# A minibinder for phosphoribosylformylglycinamidine synthase, swap by swap

The surface in question is a mostly helical patch on phosphoribosylformylglycinamidine synthase from Gammaproteobacteria, where aromatic and aliphatic side chains lie among charged ones. The minibinder that covers it has 86 residues.

Target sequence: MMEILRGSPALSAFRINKLLARFQAANIPVSTIYAEYVHFADLNAPLGGEDRERLARLLKYGPSLSSHTPTGKLLLVTPRPGTISPWSSKATDIAHNCGLSQVVRLERGVAYYVEAGTLSADQWAVVADELHDRMMESVFDALEEGAKLFASASA

Starting binder: SGRERLRERERRDRQGKLLLRFYPALQDRNVAEAARVLKEAGDDPELYIIFAEDAENMPAFLELARRDPGAGRVLERVRRAAEAAQ

Predicted complex (target, then binder):
Amino acid sequence: MMEILRGSPALSAFRINKLLARFQAANIPVSTIYAEYVHFADLNAPLGGEDRERLARLLKYGPSLSSHTPTGKLLLVTPRPGTISPWSSKATDIAHNCGLSQVVRLERGVAYYVEAGTLSADQWAVVADELHDRMMESVFDALEEGAKLFASASA
Amino acid sequence: SGRERLRERERRDRQGKLLLRFYPALQDRNVAEAARVLKEAGDDPELYIIFAEDAENMPAFLELARRDPGAGRVLERVRRAAEAAQ
Repeated sequence: MMEILRGSPALSAFRINKLLARFQAANIPVSTIYAEYVHFADLNAPLGGEDRERLARLLKYGPSLSSHTPTGKLLLVTPRPGTISPWSSKATDIAHNCGLSQVVRLERGVAYYVEAGTLSADQWAVVADELHDRMMESVFDALEEGAKLFASASA
Repeated sequence: SGRERLRERERRDRQGKLLLRFYPALQDRNVAEAARVLKEAGDDPELYIIFAEDAENMPAFLELARRDPGAGRVLERVRRAAEAAQ
């Protein structure tokens, strides 16, 4: 079973403005980008309410987060399924040291929320290419696809 | 006791949050954030032992100390405190 837990903003205003400038130079009409970390917890047992709140607080390790719901098209960037990232190994160990033994593995992605005018499929491909490393990362259209990080290789 | 278990849980949760800030900052070479975490950790020798005993982090510690002398002094102070405790 899997839990999805929102994290802190992943990009500074400076980094966002650099991305917007690149898209404008490429004539891609992106108006805003918001990015936050999102965490996927693979669990061997349900988290009780207290343990879920503890895990959620643990995974909010950056600046204060706005309480509004992000808008725009979601591009979820994760590590490529089939590997365990160095972040995952350390974060999982930390969760166990905090007494959260239900956690089999933690993984982290970045949820990009892109507001733009009408973009072609080719333009969206350019946006996705700018937001991820094709060799090391995957892009998904929904947060629930984070479950693929924990899927067996049976297929 | 219940009060004792609550204090230990709070301590572990504080340590975990600091570690989850620190490792990404090192991986991203975000020297300013890594230095802030070390300064917030203060003289907690358990956190320093965890940081220092992770061989993957040793080159990152040297780079951090070179780029932010304030962080370097905190690292050295915590190292000495951890060695004196054992």

All structures, and all verdicts on whether binding rises, falls or holds, are computed rather than measured. Each round makes its swaps on the template, the best design so far.

## Round 1

Does L20R+Y23R do anything to predicted binding?

Prediction: Yes, it weakens it. Neither this variant nor the starting binder can be placed reliably on the target, so contacts cannot explain the result. Both swaps put charge on helix 1, possibly spoiling a nonpolar face.

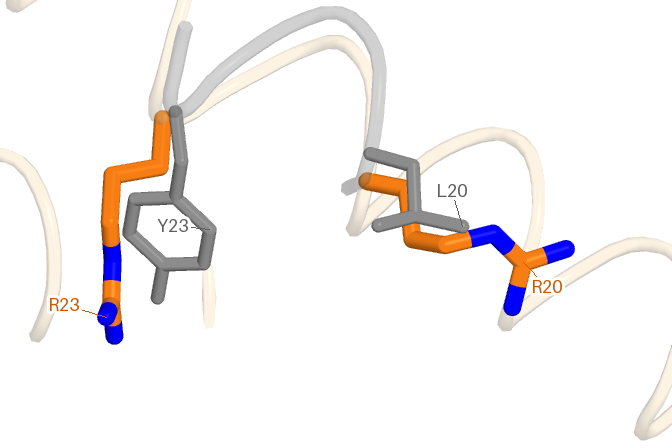
L20R+Y23R, with the old binder laid onto the new pose, old side chains gray and new ones orange; target residues, blue in other close-ups, are too distant to draw. Throughout, dashed lines are the polar contacts of just the one model drawn; the text counts only contacts that most of the models share.

## Round 2

Is R12S+R21I an upgrade?

Prediction: No, a downgrade. Helix 1 trades its arginines at these positions for a small polar residue and a branched nonpolar one. The binder's placement remains uncertain, leaving the cause open.

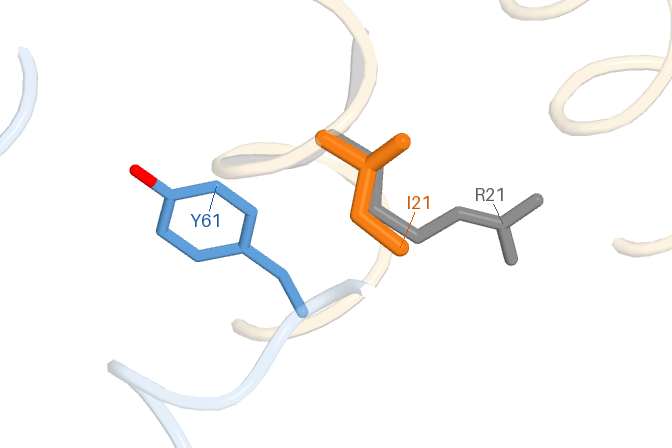
R21I with target Y61.

## Round 3

Would K17W+L20P be expected to bind any differently from the template?

Prediction: Yes, more weakly. Again there are no trustworthy contacts. Proline lacks the backbone hydrogen that a helix needs and may distort helix 1, though the bulky tryptophan could also contribute.

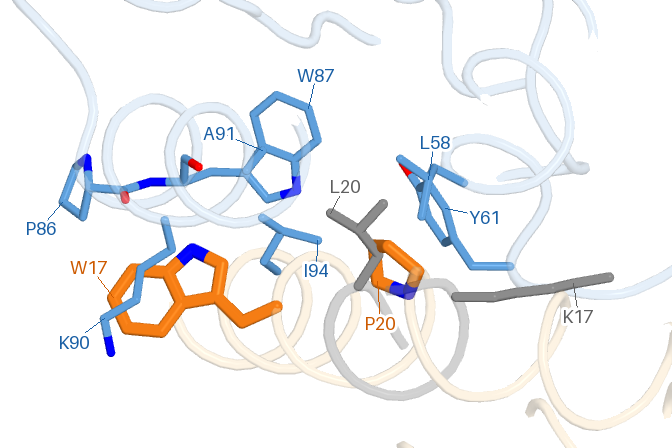
K17W+L20P with target residues including L58, Y61, W87 and I94.

## Round 4

Does the Y23F variant outperform the template in modelled binding?

Prediction: Yes, by a wide margin, and it becomes the template. The binder now takes a well-defined position, with F23 on helix 1 resting against target P86 and K90. Only a hydroxyl has been removed, which suggests that this spot, formed by a proline ring and probably the lysine's hydrocarbon stem, disfavors a polar group.

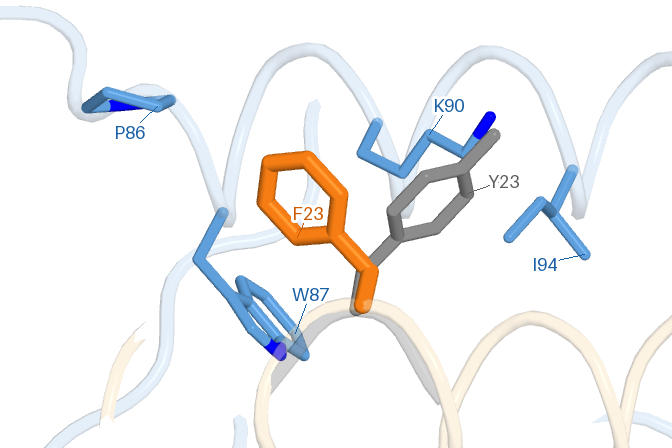
Y23F with target P86, W87, K90 and I94.

## Round 5

Does K17W+A32D retain, exceed or fall short of the template's predicted binding?

Prediction: It falls far short. In the template, K17 on helix 1 grazes target R57, L58 and K60, while A32 on helix 2 makes no lasting contact. The variant has no reliable placement. Tryptophan may crowd the interface, or aspartate may unsettle helix 2, but the effects cannot be separated.

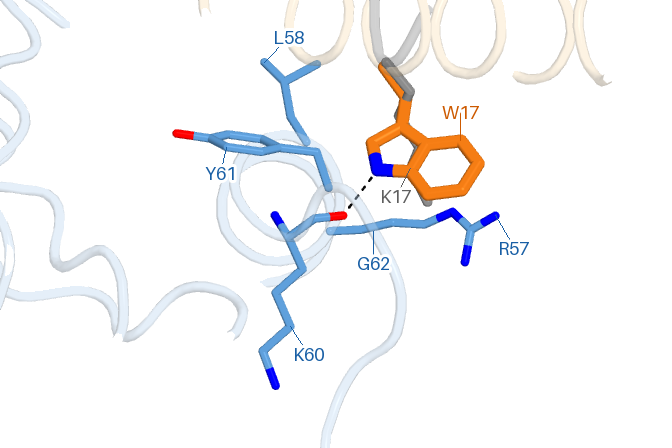
K17W with target R57, L58, K60, Y61 and G62.

## Round 6

Does L19F+L20Y change computed binding at all?

Prediction: Yes, it weakens it greatly. On helix 1, position 19 meets target I94 with either side chain. Binder L20 nestles among target L58, W87, A91 and I94. Tyrosine keeps those partners, reaches target L59, Y61 and L106, and hydrogen-bonds to the backbone of A91 and A95.

Elsewhere, binder P24 gains contact with target Y61, and binder Q27 and D28 hydrogen-bond to target R108 and Y37, respectively. These gains do not explain the loss; perhaps the larger rings fit only with strain.

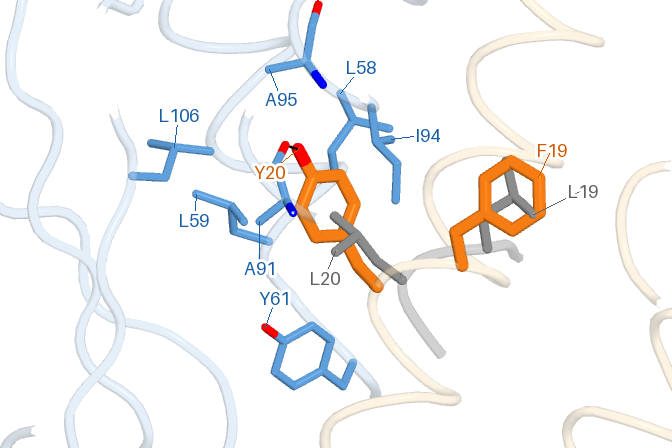
L19F+L20Y with target residues including L58, Y61, A91, I94 and A95.

## Round 7

Is D13W an upgrade on the template?

Prediction: No, a steep downgrade. D13 on helix 1 forms a salt bridge with target R54. Tryptophan instead lies against target R54, L55, L58, C98 and L100, and binder R9 stops leaning on R54. The charge pair appears to be worth more than the added nonpolar contact.

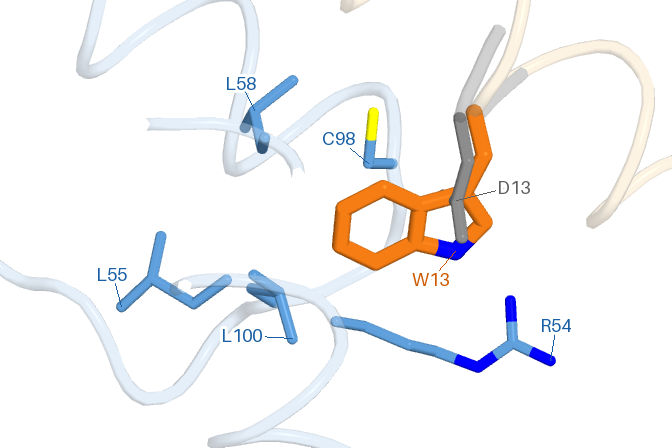
D13W with target R54, L55, L58, C98 and L100.

## Round 8

Would E33D leave the binder holding the target any differently in the model?

Prediction: Yes, much more weakly. E33 on helix 2 only brushes target Y61, and the shorter aspartate has no consistent partner, while binder L20 gains contact with Y61. Such small shifts hardly account for the drop. Aspartate's lower helix propensity is one possible cause.

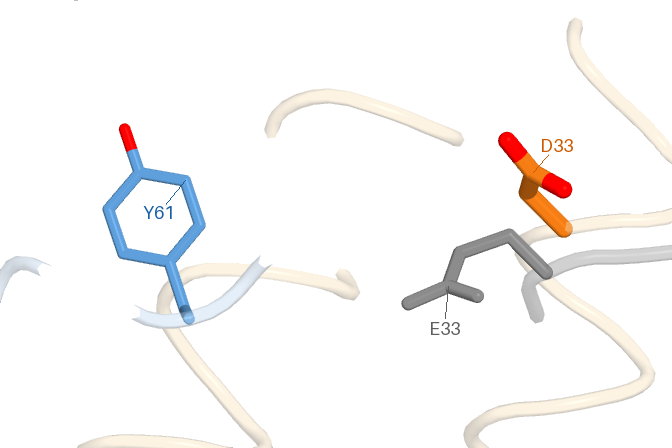
E33D with target Y61.

## Round 9

Is R12L+F23D expected to outperform the template at binding?

Prediction: No, it underperforms badly. On helix 1, position 12 skims target N97 and C98 before and after. Aspartate at 23 gives up the ring's packing against target P86 and K90 and scarcely reaches W87, although binder L20 picks up target Y61. Losing the ring is a plausible cause, but neither swap is tested alone.

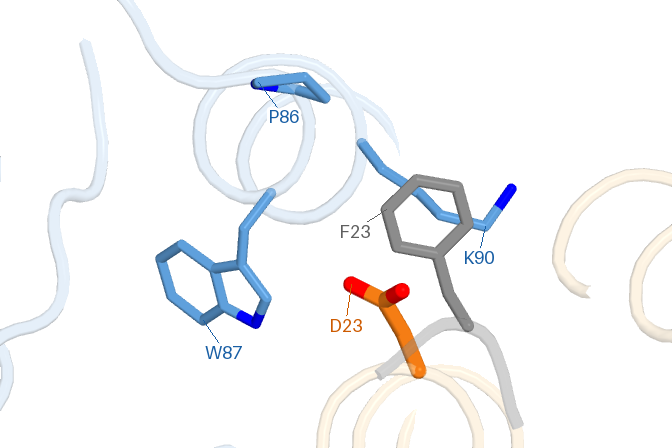
F23D with target P86, W87 and K90.

## Round 10

Does R21P+D54L match, exceed or fall short of the template's computed binding?

Prediction: It falls well short. In the template, R21 on helix 1 lies against target Y61, and D54 on helix 3 forms a salt bridge with target K90. The variant cannot be docked with confidence. A proline-distorted helix, the missing charge pair or both could be responsible.

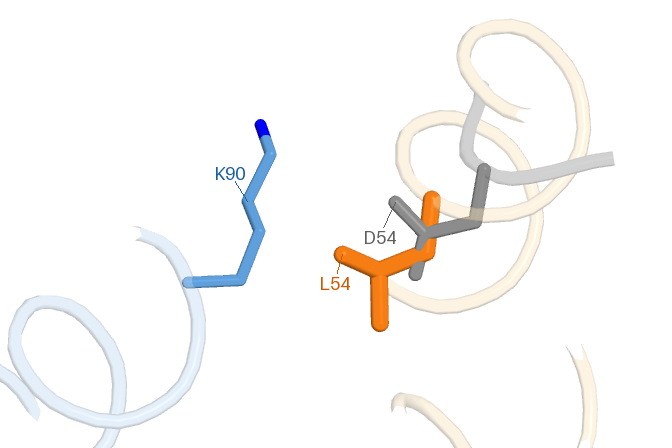
D54L with target K90.

## Round 11

Does R9D+R21I have any effect on predicted binding?

Prediction: Yes, it weakens it sharply. R9 on helix 1 forms a salt bridge with target E50 and lies along target R54 despite their like charges; binder R21 rests on target Y61. After the swaps, the placement becomes uncertain. Aspartate may repel target E50, and isoleucine, also present in round 2, may be a poor substitute for arginine's long side chain.

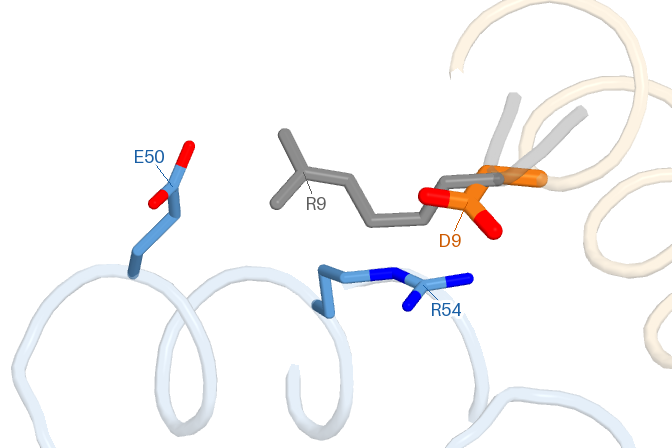
R9D with target E50 and R54.

## Round 12

Does P24Y+D28E count as an upgrade?

Prediction: Yes, an upgrade, and both swaps enter the template. Late in helix 1, P24 only grazes target W87 and R108, and D28 brushes target Y37. Now Y24 sits against target Y37, Y61 and R108 and hydrogen-bonds to Y37, while the longer E28 forms a salt bridge with target R15. Either side chain's reach may help, as may removing a proline from the helix.

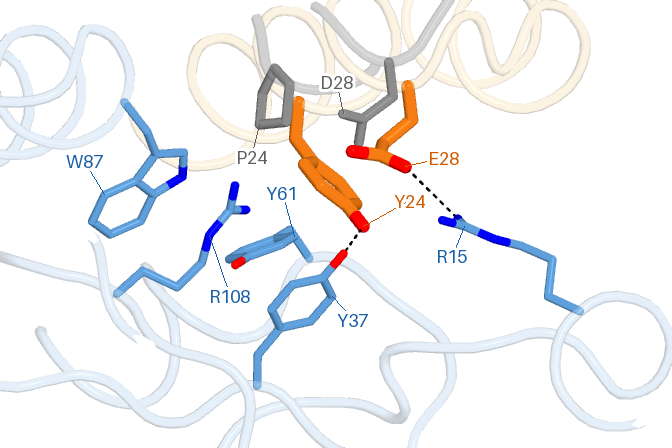
P24Y+D28E with target R15, Y37, Y61, W87 and R108.

## Round 13

Would Y24V+I50E be predicted to bind any differently from the template?

Prediction: Yes, more strongly, making this the new template. Valine keeps only target Y61 among the tyrosine's partners. On helix 3, however, glutamate turns the faint contact of I50 with target K90 into a salt bridge. Binder D54 also settles against K90, and binder E28 gains a hydrogen bond to target Y37. The new charge pair may outweigh the lost packing, though valine's own effect is unknown.

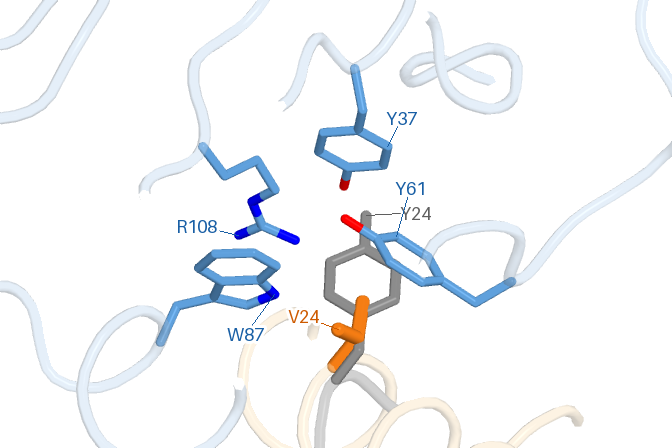
Y24V with target Y37, Y61, W87 and R108.

## Round 14

Does the R9L+E50Q variant outperform the template in computed binding?

Prediction: No, they perform alike, and the template stays. Binder L9 keeps contact with target R54 but loses the salt bridge to target E50. Binder Q50 holds target K90 by a hydrogen bond in place of a salt bridge. Relief of the repulsion between binder R9 and target R54 may offset these losses.

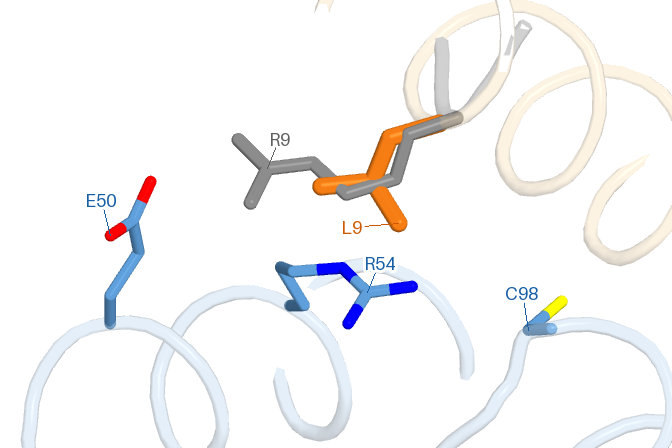
R9L with target E50, R54 and C98.

## Round 15

Does Q27M retain, exceed or fall short of the template's modelled binding?

Prediction: It retains it, and the swap is not carried forward. Q27 on helix 1 lightly touches target P86, W87 and R108, whereas methionine sits against W87. Its nonpolar chain suits an aromatic neighbor, but apparently adds little here.

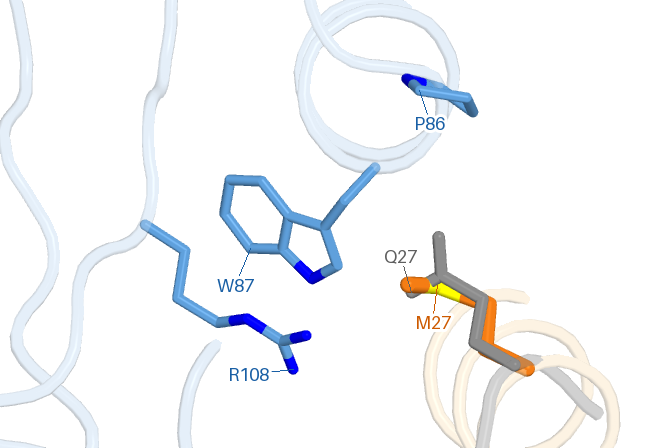
Q27M with target P86, W87 and R108.

## Round 16

Does R12L+F23L do anything to expected binding?

Prediction: Yes, it weakens it. Binder position 12 still only skims target N97 and C98. Binder F23 contacts target P86, W87 and K90 in this template, and leucine loses P86. The smaller side chain may cover the patch less fully, though R12L could share the blame.

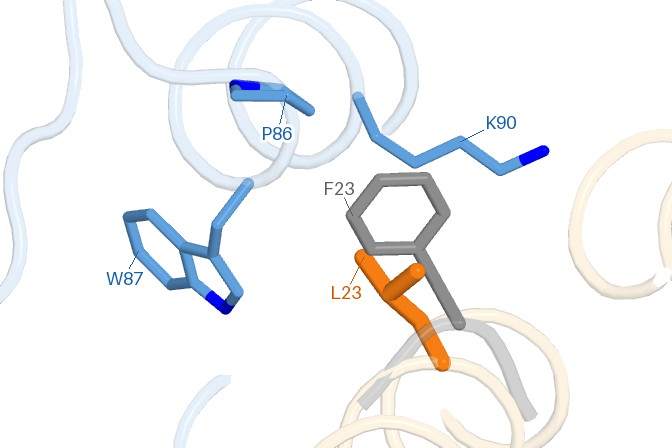
F23L with target P86, W87 and K90.

## Round 17

Is F23L+E28H an upgrade?

Prediction: No, a downgrade. Binder L23 again misses target P86, while histidine preserves the hydrogen bond from position 28 to target Y37. The same loss with a different partner swap points toward F23L, without isolating it.

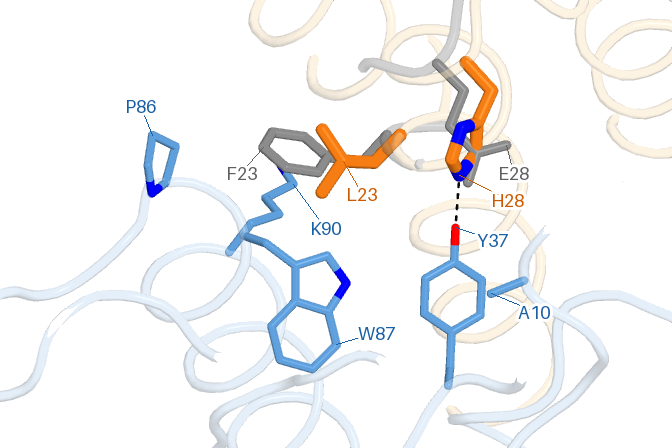
F23L+E28H with target A10, Y37, P86, W87 and K90.

## What the predictions favor

The best design overall is the round 13 template, which ranks far above the start and differs from it by Y23F+P24V+D28E+I50E.

Final binder: SGRERLRERERRDRQGKLLLRFFVALQERNVAEAARVLKEAGDDPELYIEFAEDAENMPAFLELARRDPGAGRVLERVRRAAEAAQ

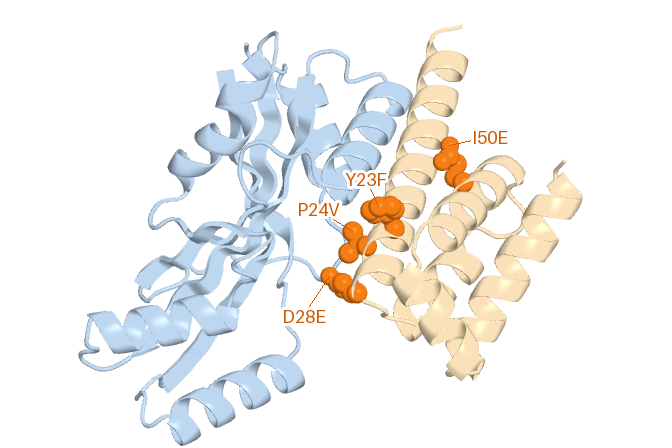
The final complex, with the target pale blue, the binder pale orange and side chains that differ from the start as orange spheres.

The predictions favor a nonpolar center on helix 1. Phenylalanine at 23, against target P86, W87 and K90, has the clearest support. Beside it, binder L19 meets target I94, and binder L20 fits among target L58, Y61, W87, A91 and I94. Binder R21 and V24 also cover target Y61.

Around this center they favor acidic side chains: binder D13 for target R54, binder E50 and D54 for target K90, and binder E28 as a hydrogen-bond partner for target Y37. Binder R9 pairs with target E50, although leucine at 9 together with glutamine at 50 serves about as well.

They disfavor a polar group at 23, tryptophan at 13 and aspartate at 33. On the less direct evidence of paired swaps, they also disfavor leucine at 23, aromatic rings at both 19 and 20, and proline at 20 or 21. Added contacts alone do not ensure stronger predicted binding.